The target was an SCP2 domain-containing protein from Acidimicrobiaceae.

Target sequence: MGKWLSQEWIDDTKALGGDMPVRPGLGAKINYLVTDGPEGDAQYFWVVEDGRLSDAGLGELEGAELQMTMTYEDARSIQTGSLDANTAFMQGKLKVTGSDMSKLLQLLPITSSPEYRTLETKLAELTEF

Starting antibody Fv, with heavy (HC) and light (LC) chains each numbered sequentially: VH: EVQLVQSGAEVKKPGASVKVSCKASGYTFKSDWIYWVRQAPGQGLEWIGEIDSHNGEANFNEKFKSRATLTVDTSTSTAYLELSSLRSEDTAVYYCARLQGKLYWGQGTLVTVSS VL: DIQMTQSPSSLSASVGDRVTITCKASQNLFNLIAWFQQKPGKAPKGLIYSADELESGVPSRFSGSGSGTDFTLTISSLQPEDFATYYCQQILFFPYTFGQGTKVEIK

All structures and binding changes were predicted computationally rather than measured.

The first mutant combined HC Asp52 to Glu with LC Phe30 to Lys. The aspartate had formed a salt bridge with target Lys95, and the phenylalanine had rested against target Leu108 and Pro109. In the predictions, the changes seemed to hurt. No reliable binding arrangement emerged, perhaps because lysine suited that nonpolar patch poorly.

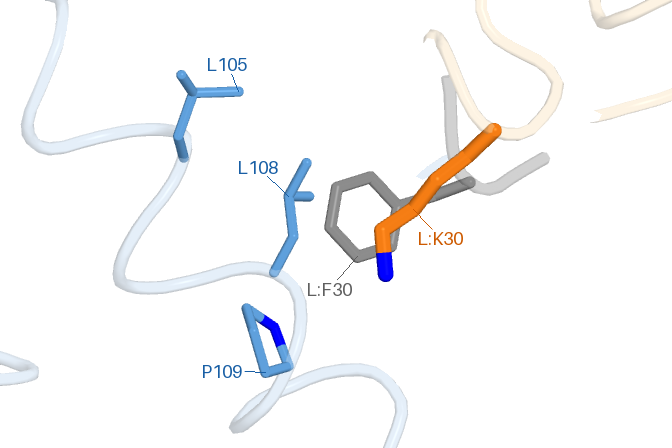
LC Phe30 to Lys near target Leu105, Leu108 and Pro109, with the old side chain gray, the new one orange and the target blue. Each close-up shows one of several predicted models, with close polar atoms joined by dashes; only those that persist from model to model count as bonds in the text.

HC Glu57 to Lys, at a position without stable contact, was paired with LC Leu92 to Val, which shortened a side chain touching target Leu105 and Leu108. Predicted affinity moved upward, and this mutant became the parent sequence. HC Lys57 stayed free and LC Val92 made only glancing contacts, but LC Phe93 gained target Met101 and Ser102, and HC Glu50 paired with target Lys95. The benefit may therefore have been indirect.

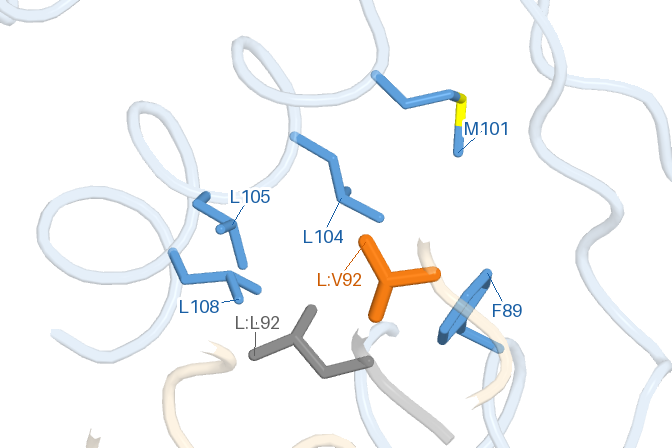
LC Leu92 to Val near target Phe89, Met101, Leu104, Leu105 and Leu108.

LC Ser50 to Asp altered a CDR-L2 residue that grazed target Asn86 and Met90. The substitution destabilized the modelled complex. Aspartate hydrogen-bonded to target Thr87 but lay near target Asp84, where repulsion may have contributed.

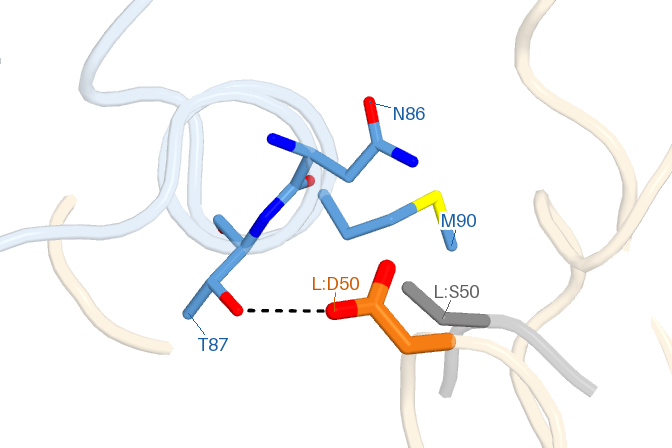
LC Ser50 to Asp near target Asn86, Thr87 and Met90.

HC Gly101 to Arg accompanied LC Phe30 to Met. The CDR-H3 glycine had shared a backbone hydrogen bond with target Gln91, while the phenylalanine covered target Leu108. The pair seemed to hurt predicted binding greatly. The binder could not be placed reliably; arginine may have crowded the close backbone approach.

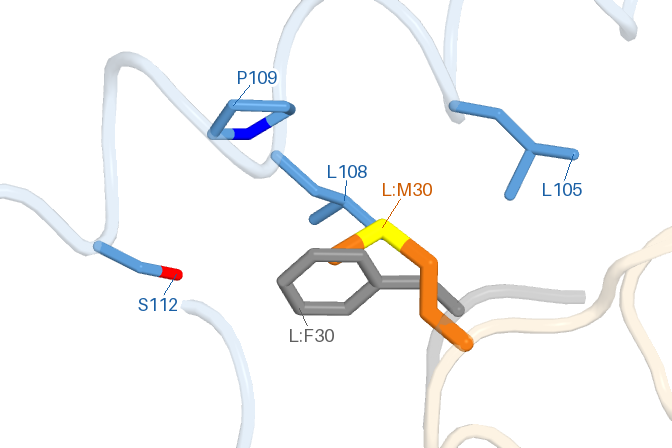
LC Phe30 to Met near target Leu105, Leu108, Pro109 and Ser112.

LC Ser50 to Arg revisited the serine beside target Asn86 and Met90. Predicted affinity moved sharply downward. Arginine formed a salt bridge with target Asp84 and a hydrogen bond with target Thr87, so its contacts did not explain the loss. Since both charges fared poorly, the site probably preferred a small, neutral residue.

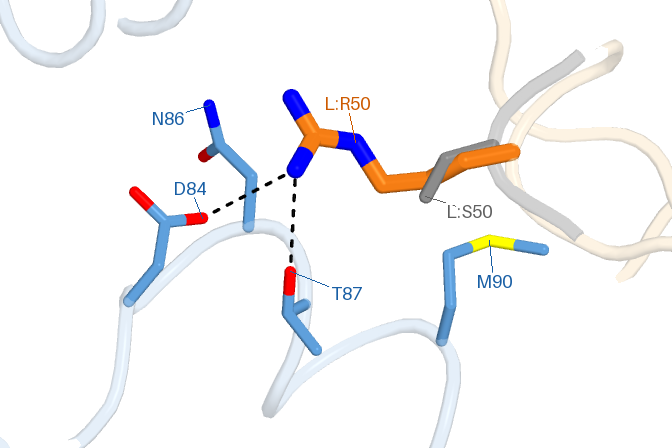
LC Ser50 to Arg near target Asp84, Asn86, Thr87 and Met90.

LC Phe30 to Met and LC Val92 to Asp replaced the ring on target Leu108 and the valine skirting target Phe89, Met101 and Leu104. Together they strongly destabilized the predicted complex. Its geometry became uncertain, plausibly because a carboxylate was costly to bury among hydrophobic residues.

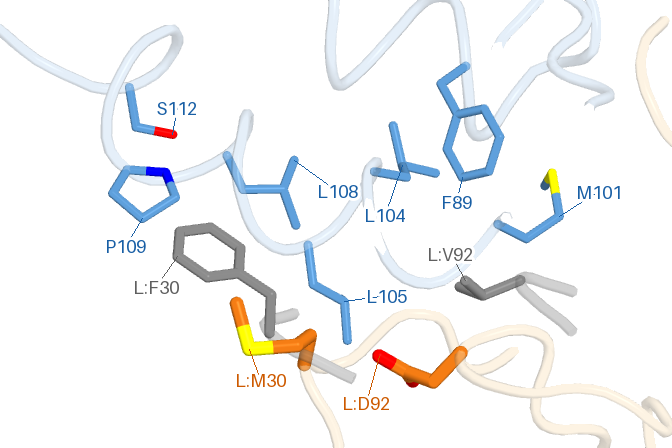
LC Phe30 to Met and Val92 to Asp near target Phe89, Met101, Leu104 and Leu108.

LC Ile33 to Phe was combined with LC Tyr49 to Gln. The isoleucine had brushed target Met90, and the framework tyrosine had lain against target Thr87 and Met90. The changes seemed very harmful to predicted binding. No dependable arrangement remained, and either the added bulk or the lost aromatic surface could have been responsible.

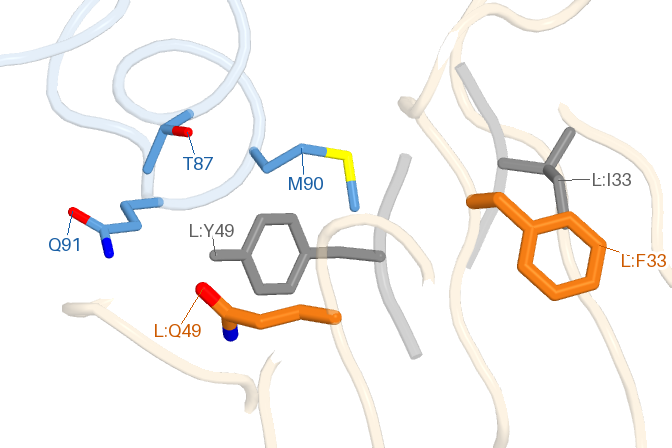
LC Tyr49 to Gln and Ile33 to Phe near target Thr87, Met90 and Gln91.

HC Gln100 to Lys changed a CDR-H3 residue in light contact with target Gln91 and Lys93. Predicted affinity rose, and the substitution entered the parent sequence. Lysine lay along target Lys93 and formed a salt bridge with target Asp74, suggesting that its reach and positive charge suited the site.

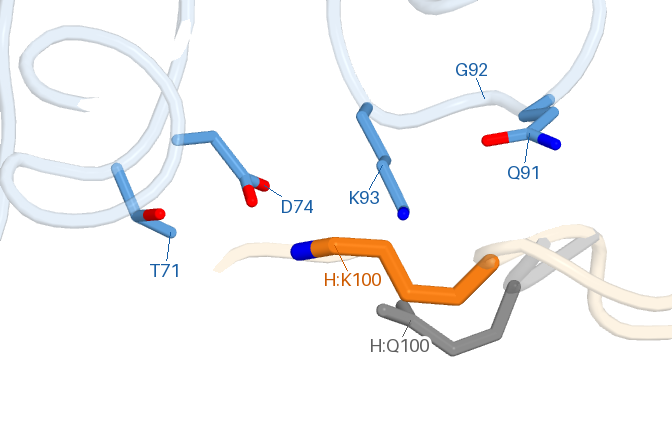
HC Gln100 to Lys near target Asp74, Gln91 and Lys93.

The next mutant carried HC His54 to Tyr, LC Ile91 to Met and LC Phe94 to Val. The histidine had touched target Thr35, the isoleucine target Phe89 and Met90, and the phenylalanine nothing consistently. The modelled complex was about equally stable, and the parent sequence was retained. As the binder shifted, the tyrosine gained target Leu33 and Asp41 and the valine reached target Met101, but salt bridges to target Lys95 and Asp74 disappeared, possibly cancelling those gains.

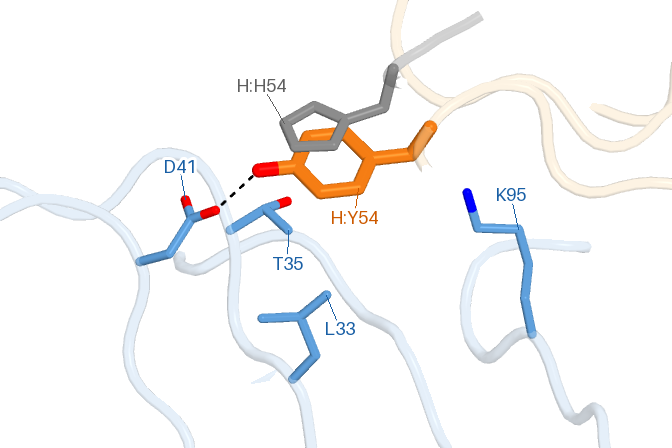
HC His54 to Tyr near target Leu33, Thr35, Asp41 and Lys95.

HC Ser31 to Leu was tested with LC Phe30 to Tyr and LC Phe93 to Leu. The serine had hydrogen-bonded to target Asp36, LC Phe30 had covered target Leu108, and LC Phe93 had spanned target Met101, Ser102 and Leu105. The combination seemed to hurt predicted binding badly. Although the tyrosine reached further, LC Leu93 kept only target Leu105, and the displaced binder lost its interactions with target Asp36 and Asp74 and its salt bridge to target Lys95. These losses probably dominated.

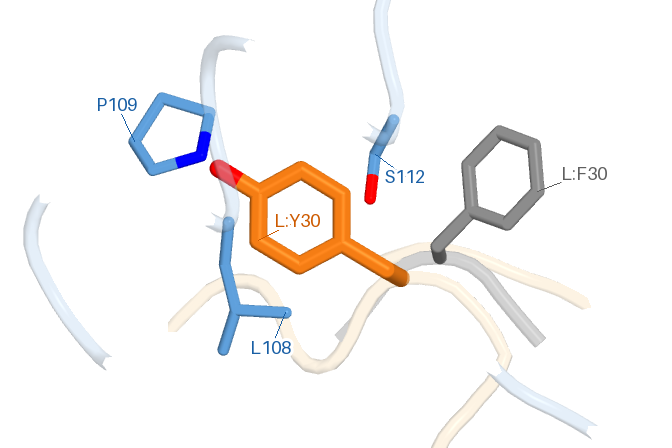
LC Phe30 to Tyr near target Leu108, Pro109 and Ser112, with the old binder superimposed on the new pose.

LC Phe30 to Tyr, on target Leu108, and LC Phe94 to Val, still without stable contact, were then joined by LC Leu32 to Phe. This CDR-L1 leucine had sat against target Phe89, Met90 and Leu108. Predicted affinity moved upward, and all three substitutions were carried forward. LC Phe32 extended its contacts to target Asn86, Leu104 and Leu105, while HC Tyr35 gained a hydrogen bond to target Lys95. Fuller packing between target helices was a plausible cause, though no substitution was tested alone.

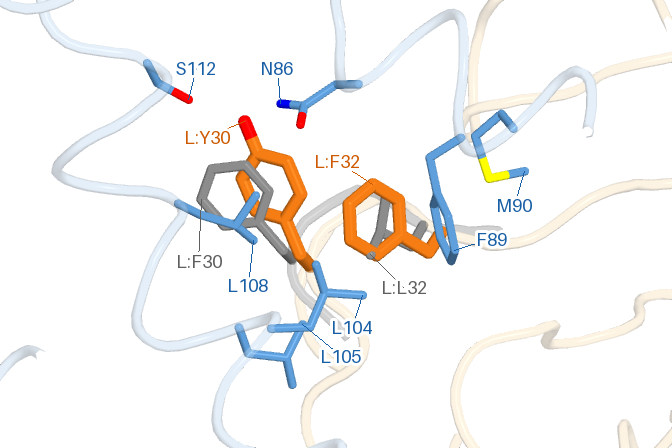
LC Leu32 to Phe and Phe30 to Tyr near target Asn86, Phe89, Met90, Leu104, Leu105 and Leu108.

LC Leu29 to Ser and LC Tyr30 to Phe altered neighbors that grazed target Leu105 and covered target Leu108, respectively. They greatly destabilized the predicted complex, leaving its arrangement unresolved. Because earlier parent sequences had accommodated LC Phe30, the likelier cause was loss of the leucine, which may have supported CDR-L1.

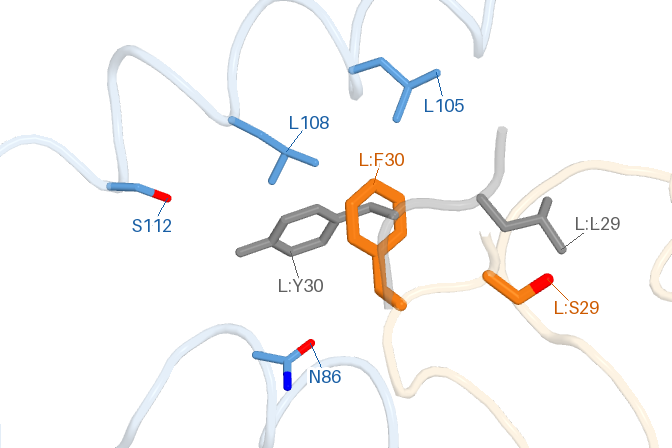
LC Tyr30 to Phe and Leu29 to Ser near target Asn86, Leu105, Leu108 and Ser112.

HC Ser31 to Leu was paired with LC Ile33 to Leu. The serine now hydrogen-bonded to target Thr35 and Asp36, whereas the isoleucine only brushed target Met90. The changes seemed to weaken predicted binding severely. No trustworthy placement was found, perhaps because leucine lacked the serine's hydroxyl.

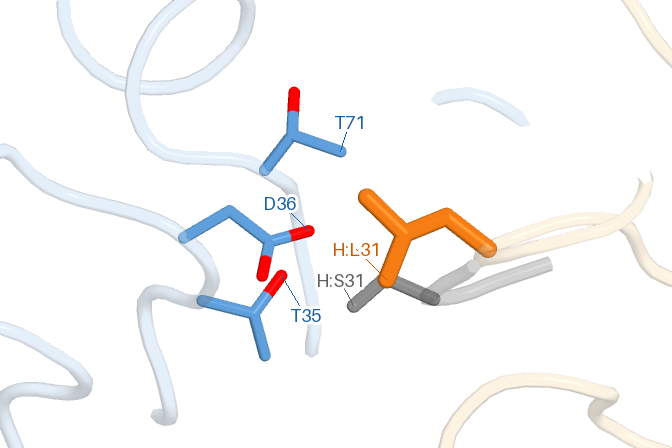
HC Ser31 to Leu near target Thr35, Asp36 and Thr71.

Another mutant combined HC Asp52 to Val, HC Gly101 to Asp and LC Ile91 to Met. The aspartate no longer made steady contact, the glycine bonded to the backbone of target Gln91, and the isoleucine touched target Phe89 and Met90. Predicted affinity fell steeply. HC Asp101 kept the backbone bond and paired with target Lys93, and the valine touched target Lys95. However, the binder shifted and lost contacts with target Asp36 and Phe89, which may have outweighed these additions.

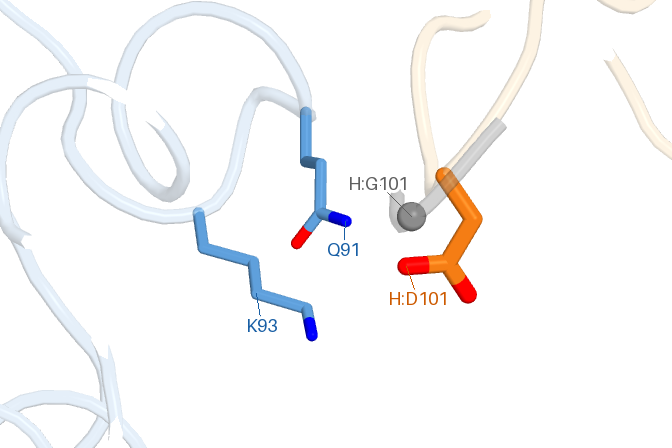
HC Gly101 to Asp near target Gln91 and Lys93.

HC Ser31 to Leu, HC His54 to Tyr and LC Ile91 to Met together replaced partners of target Thr35, Asp36, Asp41, Phe89 and Met90. The modelled complex was strongly destabilized, and its geometry was uncertain. The latter two substitutions had been tolerated in an earlier background, so suspicion fell on the leucine.

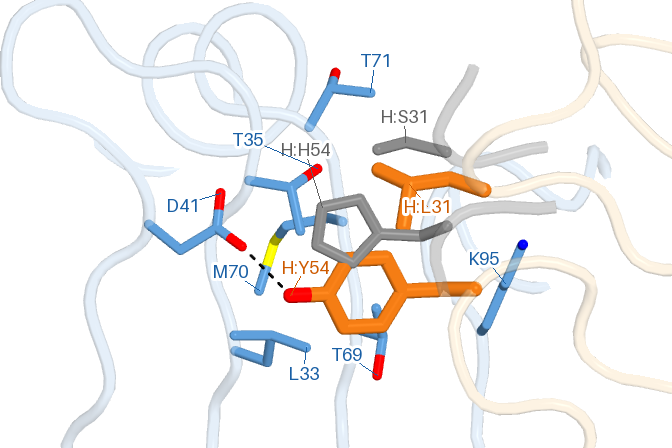
HC Ser31 to Leu and His54 to Tyr near target Leu33, Thr35, Asp41 and Lys95.

HC Ser31 to His, HC Gly101 to His and LC Phe93 to Val changed the residues meeting, respectively, target Thr35 and Asp36, target Gln91, and target Met101, Ser102 and Leu105. They seemed to hurt predicted binding greatly. No reliable complex emerged, consistent with crowding at the small residues, lost aromatic packing, or both.

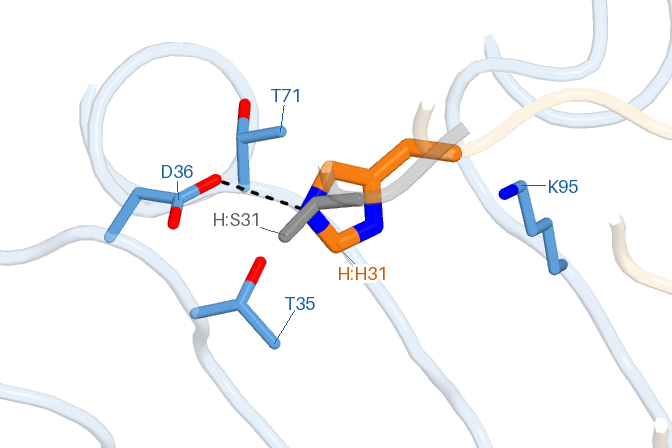
HC Ser31 to His near target Thr35, Asp36, Thr71 and Lys95.

The best design retained HC Lys57 and Lys100 with LC Tyr30, Phe32, Val92 and Val94. Its interface was modelled confidently, and it was predicted to bind far better than the starting antibody.

Final sequence: VH: EVQLVQSGAEVKKPGASVKVSCKASGYTFKSDWIYWVRQAPGQGLEWIGEIDSHNGKANFNEKFKSRATLTVDTSTSTAYLELSSLRSEDTAVYYCARLKGKLYWGQGTLVTVSS VL: DIQMTQSPSSLSASVGDRVTITCKASQNLYNFIAWFQQKPGKAPKGLIYSADELESGVPSRFSGSGSGTDFTLTISSLQPEDFATYYCQQIVFVPYTFGQGTKVEIK

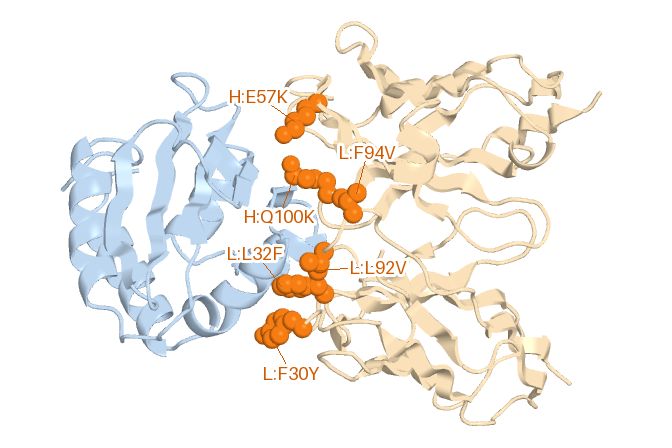
The final complex, with the target pale blue, the binder pale orange and side chains differing from the start shown as orange spheres.

Overall, the predictions favored aromatic residues at LC 30, 32, 49 and 93 and isoleucine at LC 91, covering the target's helical surface around Phe89, Met90, Met101, Leu105 and Leu108. Polar target residues called for complementary partners: HC Lys100 for Asp74, HC Glu50 and Tyr35 with LC Tyr96 for Lys95, and HC Ser31 for Thr35 and Asp36. HC Gly101 suited the backbone approach to target Gln91. The predictions disfavored charged residues at LC 50 and, with less certainty because other substitutions accompanied them, charge against the hydrophobic surface, larger residues at HC 31 and 101, and smaller ones at LC 29 and 93.